# Replacements in a minibinder against a YlxR domain-containing protein

The target is a bacterial YlxR domain-containing protein.

Target sequence: MTQETGARQRRKGPRPKHVPMRTCVVCRTKDAKRTFVRIVRTPQGTVEIDPTGKKNGRGAYLCTRFACWERAASGPALDRALRVEVTEEARQALRHYADVHFRRDDEGASH

Starting binder, 70 residues: DFEIVEQLRNMDYTYRQMYAAARGDPELFDMMVADLLEEGYLPGSPRQARRRLRRILRRYRPYLRRYANQ

Folding the sequences together gives this model.
């Protein structure tokens, strides 16, 4: 009986939760789906869209509903979640991203 | 001490970012300290909080490296 063959010691500490439940900061829908888009507050204090999840900083999520992106761009949800004042430039980037990736005929009542 | 790593994950700091902070990235480290202090997970003075986070990140550095690609 050797430590080399025992699976017990192969990892120190608990296994990480790689994909936690994601919560849209606007509609508060919780989902494990990877379709939610990460929004990041960078070390420089800027707010950026991070679709791959690789940008440095504290994160928050938006679901795929156009209406949630409009609300995030015009309201305080991201400012509160990321503890930062979101600039108008960042709000414009959110609107542009939503225009490119989501349809407005999703009236925010989509399922 | 591992609960601090979990709280950083709850703020959606990735393991890659925690590993970068453990290796000496001062911007990520400073952000993490500030957020942990504000949320109440690191009590005491800012200097005490920095010292404790540095020790925690050093202790779990091999763990963070292992999972940095997630």
């Amino acid at each position: 009986m050797t430590q080399e063959t025992g699976a017990r010691q192969r990892r120190k500490g608990p296994r990480p939760k790689h994909v936690p439940m994601r919560t849209c900061v606007v509609c508060r829908t919780k989902d494990a789906k990877r379709t939610f888009v990460r929004i990041v507050r960078t070390p420089q204090g800027t707010v950026e869209i991070d679709p791959t999840g690789k940008k440095n900083g504290r994160g928050a999520y938006l679901c795929t509903r156009f209406a949630c992106w409009e609300r995030a761009a015009s309201g305080p949800a991201l400012d509160r979640a990321l503890r930062v004042e979101v600039t108008e430039e960042a709000r414009q980037a959110l609107r542009h991203y939503a225009d490119v990736h989501f349809r407005r005929d999703d009236e925010g009542a989509s399922h | 001490d591992f609960e601090i790593v979990e709280q950083l994950r709850n703020m959606d700091y990735t393991y890659r970012q925690m590993y970068a902070a453990a290796r000496g990235d001062p911007e990520l480290f400073d952000m993490m300290v500030a957020d942990l202090l504000e949320e109440g997970y690191l009590p005491g003075s800012p200097r005490q909080a920095r010292r404790r986070l540095r020790r925690i990140l050093r202790r779990y550095r091999p763990y963070l490296r292992r999972y940095a690609n997630q």

Every structure, gain, loss and neutral result described here is a computational estimate, not a measurement, and whether any of these designs really binds is unknown.

## D12A

What happens when D12, in the loop after the binder's first helix, becomes alanine? Predicted affinity is much higher, and A12 enters the current lead. D12 forms a salt bridge with target R38, hydrogen-bonds to target Y61 and packs on target G59 and Y61. A12 keeps the packing and the backbone hydrogen bond to R38, while binder Q17 now hydrogen-bonds to R38. The contacts don't explain the gain, since a salt bridge is given up.

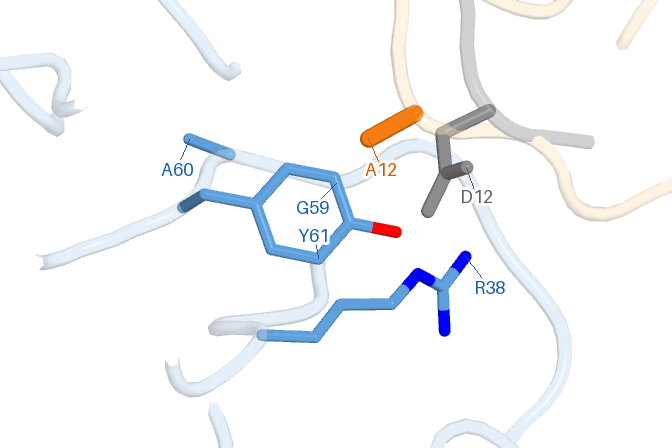
Close-up of D12A with target R38, G59, A60 and Y61; the old side chain is gray, the new one orange and the target blue. Each close-up shows one of several predicted models, with close polar atoms joined by dashes; a bond that most other predictions lack is treated as absent in the text.

## A12I + Y13L

Can the same loop take two greasy side chains, isoleucine at 12 and leucine at 13? Together they are predicted to impair binding severely, so the current lead stays. Before the change, A12 sits against target G59 and Y61, and Y13 packs on target G57 and R58. Afterwards the model finds no reliable placement for the binder. Isoleucine's extra bulk may be a problem in this spot, but the loss of Y13's aromatic ring could matter as much.

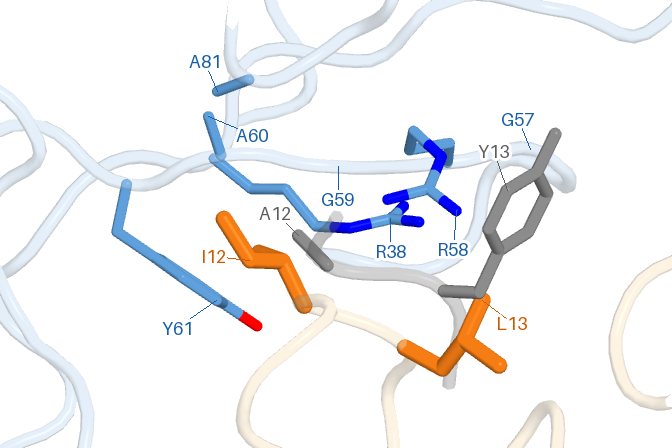
Close-up of A12I and Y13L with target R38, G57, R58, G59, A60, Y61 and A81.

## A12D + Q70E

What if aspartate returns to position 12 while Q70, the binder's last residue, becomes glutamate? The modelled interface deteriorates sharply, and the lead is unchanged. Q70 has no steady target contact to lose, and the new pose is too uncertain to read. The result agrees with D12A, where aspartate is also the weaker choice, though Q70E clouds the comparison.

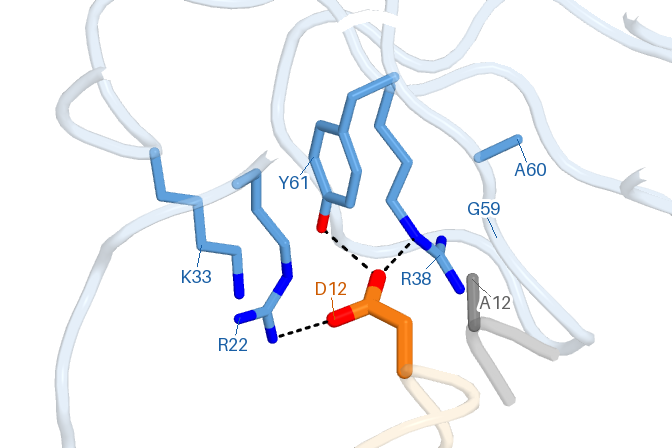
Close-up of A12D with target R22, K33, R38, G59, A60 and Y61.

## Q17E + D35S

How does the binder fare with glutamate for Q17 on helix 2 and serine for D35 on helix 3? This pair is predicted to boost binding strongly, and both replacements join the current lead. E17 forms a salt bridge with target R38, packs on target N56 and hydrogen-bonds to the backbone of G57. S35 keeps only a glancing contact with target R58, where D35 had salt bridges to R41 and R58. The new negative charge facing R38 probably helps, but the trial can't divide the credit.

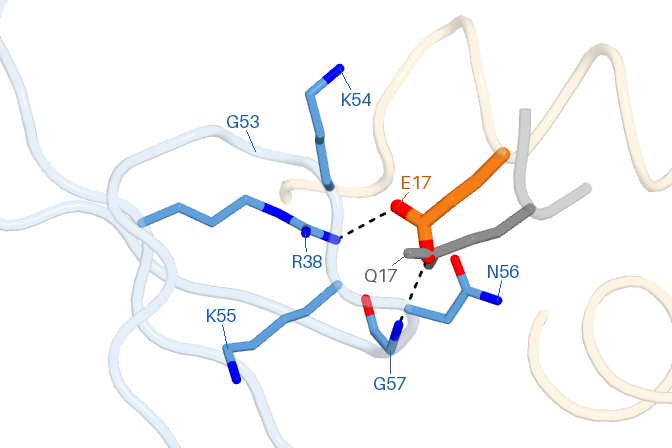
Close-up of Q17E with target R38, G53, K54, K55, N56 and G57.

## M31V + E39Q

Do two helix 3 positions accept subtler changes, valine for M31 and glutamine for E39? Predicted affinity is far lower, and neither is kept. M31 packs on target P43 and G57; E39 packs on target R58 and forms salt bridges with R58 and R83. The altered binder has no dependable pose, so its contacts can't be compared. Glutamine has no charge to pair with those arginines, a likely handicap, but the smaller valine may share the blame.

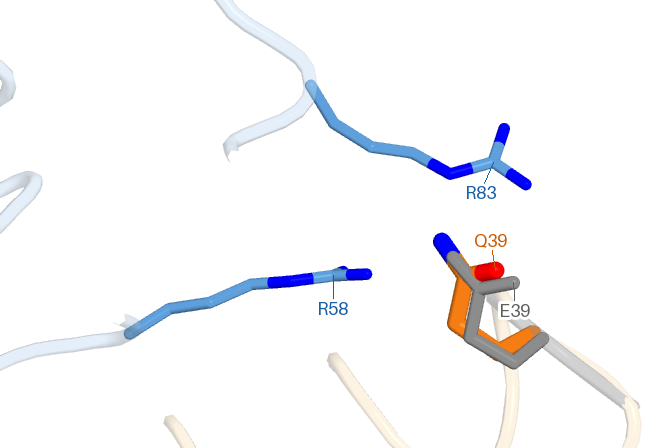
E39Q laid onto the earlier design's pose, with target R58 and R83.

## F2L + S35V

What do leucine for F2, near the start of helix 1, and valine for S35 on helix 3 do together? They are predicted to diminish binding greatly, so the lead holds. F2 packs on target P16, whereas L2 has no steady contact. V35 does pack on target R58, but binder E27 loses P43, M31 loses G57 and E39 loses its packing on R58. Leucine lacks phenylalanine's flat ring, which may suit the proline better; the wider losses can't be assigned to either replacement.

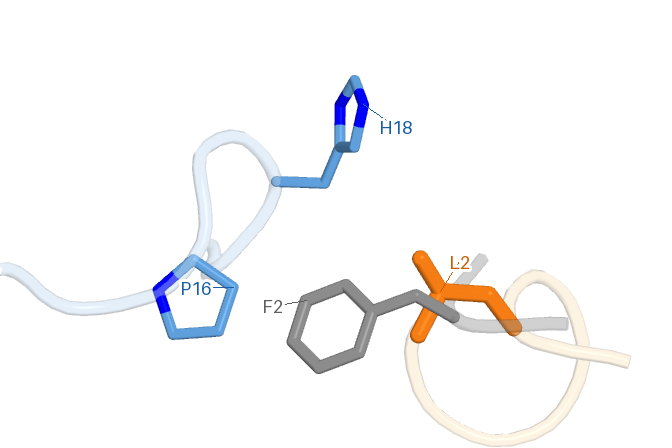
Close-up of F2L with target P16 and H18.

## E38R

What if the charge of E38, on helix 3, is reversed with arginine? Predicted affinity is about the same, and the current lead keeps E38. The glutamate has a salt bridge with target R58 and packs on target R83. R38 of the binder still packs on R83 but sits near the like charges of target R41 and R83. That should be unfavorable, so the contacts don't account for the neutral result.

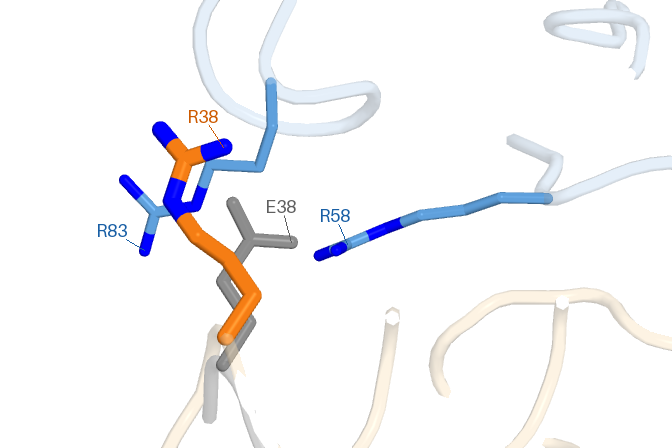
Close-up of E38R with target R58 and R83.

## R9L + Y67K

Does it matter if R9, on helix 1, becomes leucine and Y67, on helix 4, becomes lysine? The modelled interface improves, and both replacements are carried forward. R9 packs on target P20 but lies near the like charges of target R22 and R34; L9 keeps the proline contact without that clash of charge. Position 67 has no steady contact before or after. Relief from repulsion is the plausible reason, although Y67K isn't tested separately.

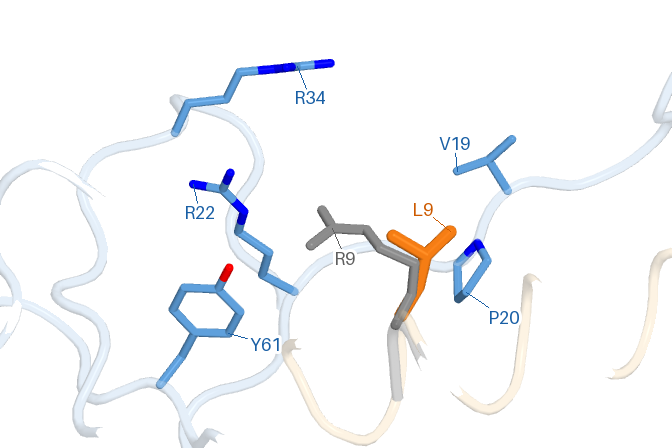
Close-up of R9L with target V19, P20, R22, R34 and Y61.

## E6S + E39Y

Could serine for E6 on helix 1 and tyrosine for E39 on helix 3 serve the interface? Binding is predicted to be much weaker, and the lead stands. S6 gains a hydrogen bond to the backbone of target H18. Y39 packs on target R58 and R83 and hydrogen-bonds to both, and to the backbone of A81. Lost are E39's salt bridges with those arginines and binder E38's with target R41. The new hydrogen bonds may not repay the missing charge pairs.

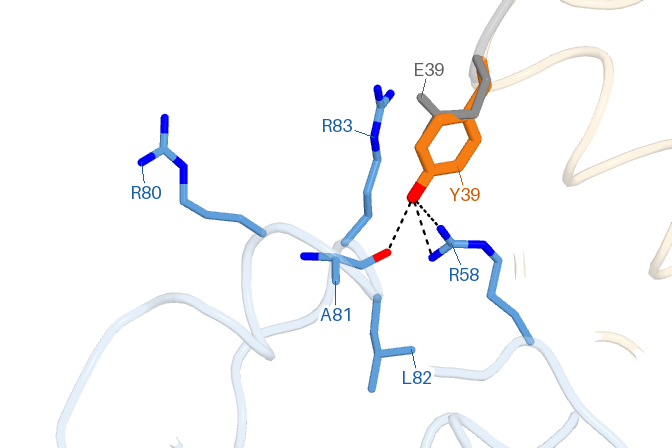
Close-up of E39Y with target R58, R80, A81, L82 and R83.

## E27D

What does shortening E27, on helix 3, to aspartate do? It is predicted to impair binding, and the current lead keeps glutamate. E27 packs on target P43, while D27 has no steady contact with the target. Both side chains are negative, so the shorter reach of aspartate is the likely cause.

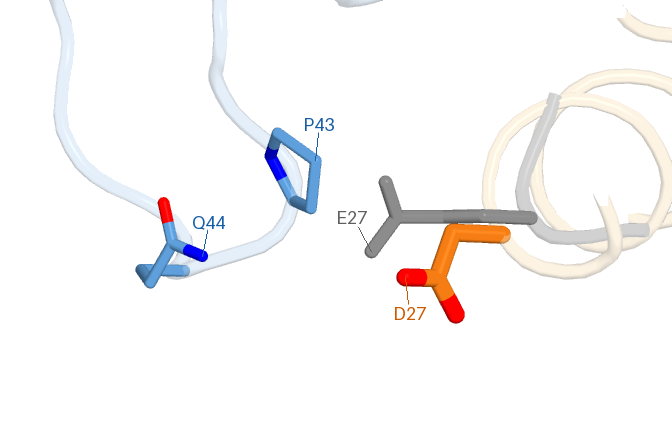
Close-up of E27D with target P43 and Q44.

## M11D + E17Y

How do aspartate for M11, at the end of helix 1, and tyrosine for E17, on helix 2, perform? The prediction is a steep drop in affinity, and the lead doesn't change. M11 packs on target R58 and shares a backbone hydrogen bond with G59; E17 forms the salt bridge with target R38. No trustworthy pose emerges for the pair. Tyrosine can't replace E17's negative charge, which may contribute, but M11D is not ruled out.

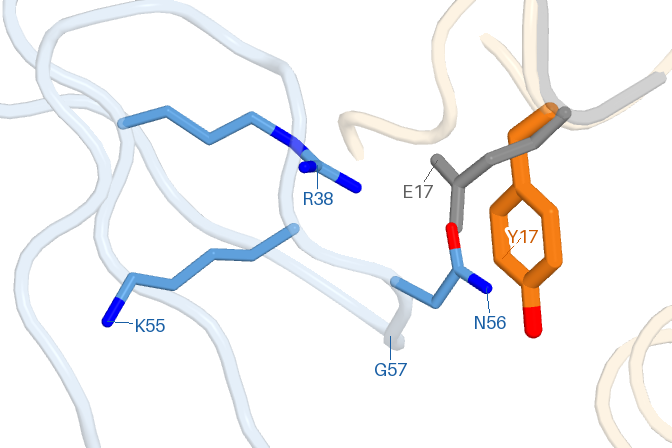
E17Y laid onto the earlier design's pose, with target R38, K55, N56 and G57.

## L9W

Is a much larger side chain useful at position 9, with tryptophan for leucine? Predicted binding barely moves, so L9 remains. L9 packs on target P20; W9 reaches V19, P20 and R22 and adds hydrogen bonds. Those extra contacts bring no predicted benefit, and the model offers no clear reason.

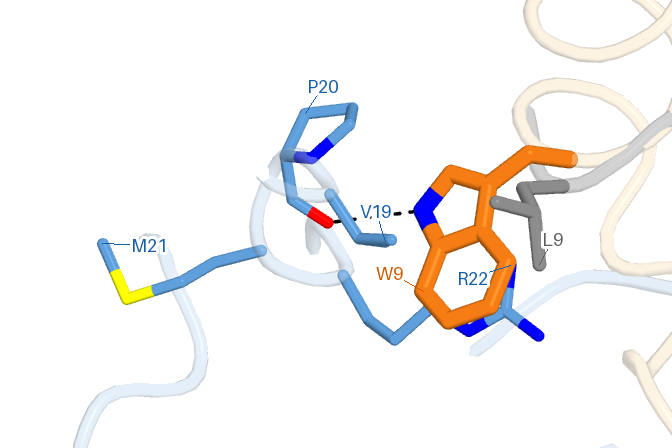
Close-up of L9W with target V19, P20, M21 and R22.

## R58M + R61K

What follows from changing two arginines on the binder's own helix 4, R58 to methionine and R61 to lysine? Predicted affinity is essentially unchanged, and the lead is kept. Neither position has a steady target contact before or after, which fits the flat result.

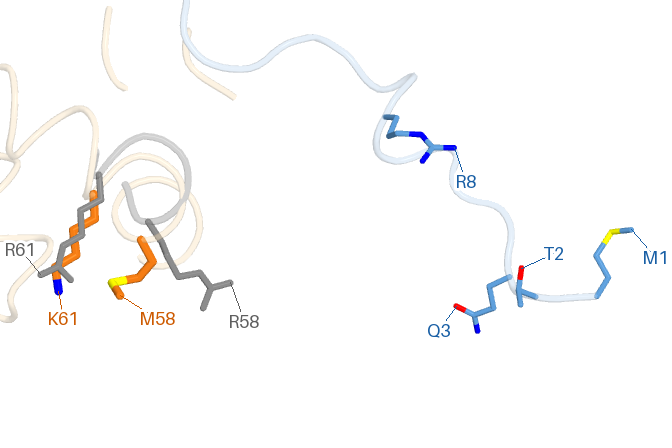
Close-up of R58M and R61K with target M1, T2, Q3 and R8.

## A12G + E39F

Can position 12 shrink to glycine while E39 becomes phenylalanine? The pair is predicted to weaken binding drastically, and the lead survives. A12 packs on target G59 and Y61; E39 pairs with target R58 and R83. The new pose can't be trusted in detail. Phenylalanine carries no charge for the arginines, a probable cost, while glycine's share is unknown.

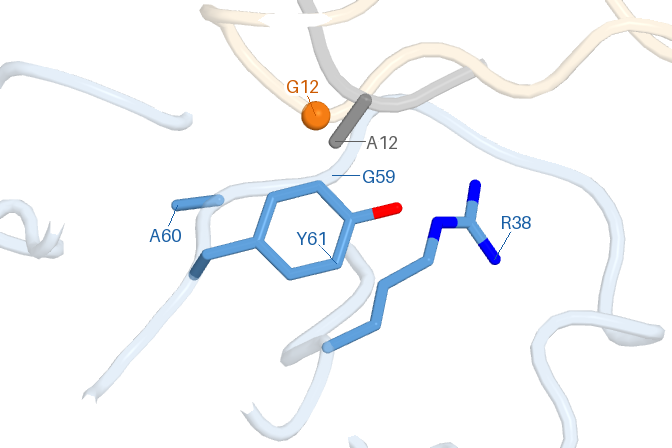
Close-up of A12G with target R38, G59, A60 and Y61.

## R16W

What if R16, on helix 2, becomes tryptophan? The modelled interface deteriorates badly, and R16 stays. Despite lying near the like charge of target R38, R16 hydrogen-bonds to the backbone of G53, K54 and K55 and to N56. Tryptophan has far less capacity for hydrogen bonding, a likely reason, though its pose is unresolved.

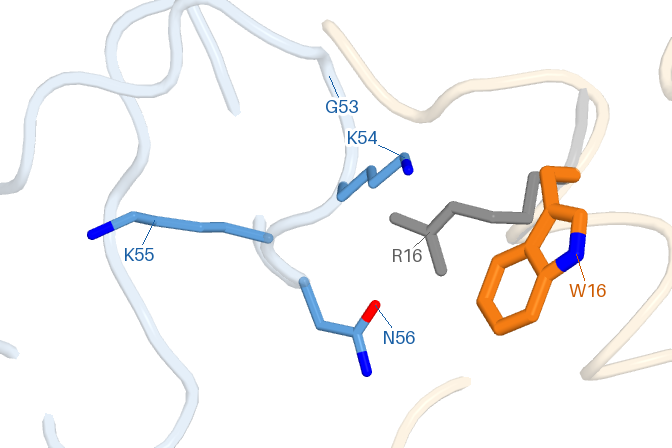
R16W laid onto the earlier design's pose, with target G53, K54, K55 and N56.

## L28Q + R65I

Does glutamine suit position 28 on helix 3, tried with isoleucine for R65 on helix 4? Predicted affinity is lower, and neither replacement is adopted. L28 packs on target N56; Q28 does too and adds a hydrogen bond. Position 65 has no steady contact either way. The visible contacts don't explain the decline.

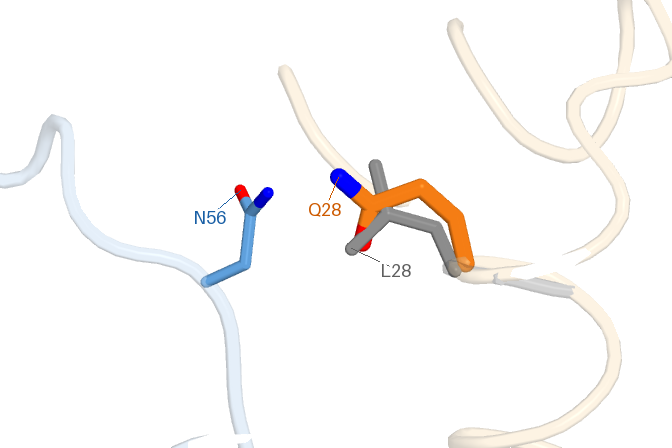
Close-up of L28Q with target N56.

## L9I + M11Q

Will helix 1 accept isoleucine at 9 and glutamine at 11? Binding is predicted to stay level, and the lead is retained. I9 packs on target V19 as well as P20, and Q11 preserves M11's packing on R58 and backbone hydrogen bond with G59. Such closely matched contacts fit the neutral outcome.

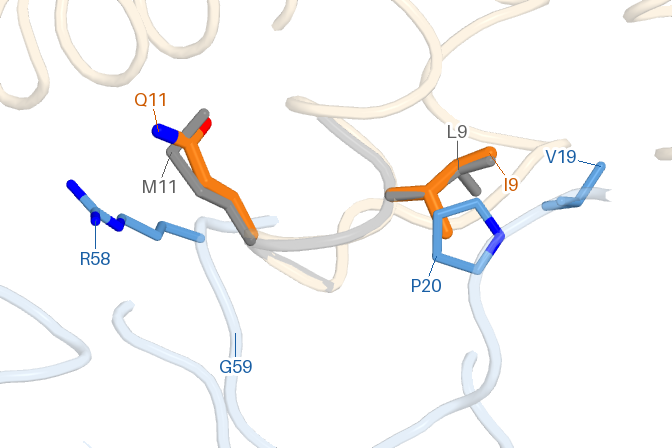
L9I and M11Q, with the old binder laid onto the new pose, and target V19, P20, R58 and G59.

## R65M

What does methionine do in place of R65 on helix 4? Nothing notable: predicted affinity holds steady, and the lead keeps R65. Neither side chain has a steady target contact, consistent with a position outside the interface.

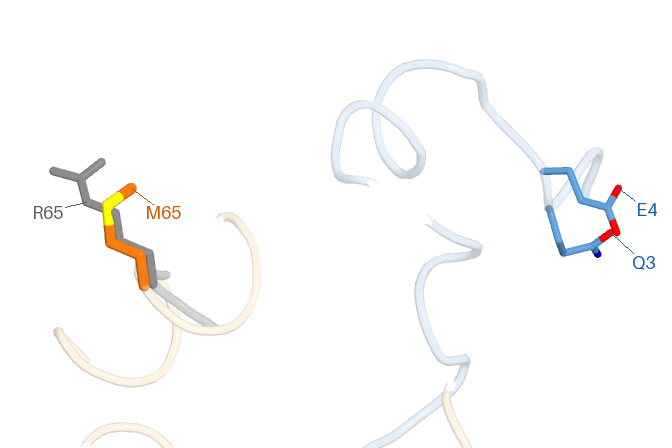
Close-up of R65M with target Q3 and E4.

## The resulting design

The best design overall is the lead carrying D12A, Q17E, D35S, R9L and Y67K, with predicted affinity far above the start.

Final binder: DFEIVEQLLNMAYTYREMYAAARGDPELFDMMVASLLEEGYLPGSPRQARRRLRRILRRYRPYLRRKANQ

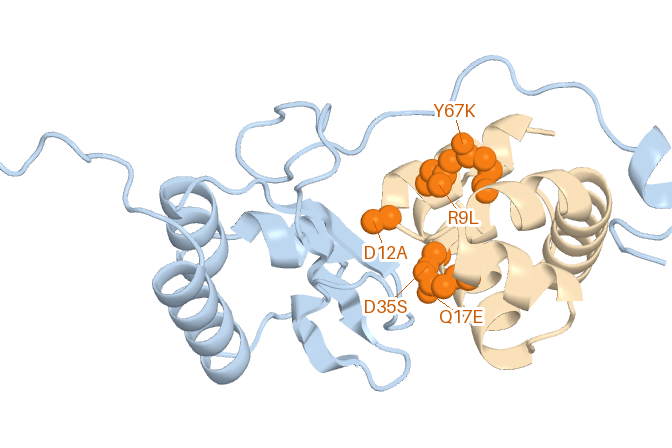
The whole final complex, target pale blue and binder pale orange, with side chains that differ from the start as orange spheres.

## What this target wants from a binder

The predictions favor negative side chains facing the target's arginines. E39 pairs with R58 and R83, and its glutamine, tyrosine and phenylalanine replacements all fare far worse, though always with a partner change. E17 suits R38, with the same caution. Charge isn't a universal rule: E38 tolerates arginine, and position 12 prefers alanine to aspartate.

R16 should keep its hydrogen bonds to the 53–56 loop; tryptophan there is strongly disfavored. E27 needs glutamate's length to reach P43. Position 9 favors an uncharged, greasy side chain against P20, where leucine, isoleucine and tryptophan score alike. F2, Y13, L28 and M31 are best left alone, although their replacements were only tested in pairs. Position 11 accepts glutamine, while aspartate is suspect.

What to avoid is bulk at position 12, positive charge near R22 and R34, and the assumption that more contacts mean tighter predicted binding. Helix 4 positions without target contacts offer little to gain.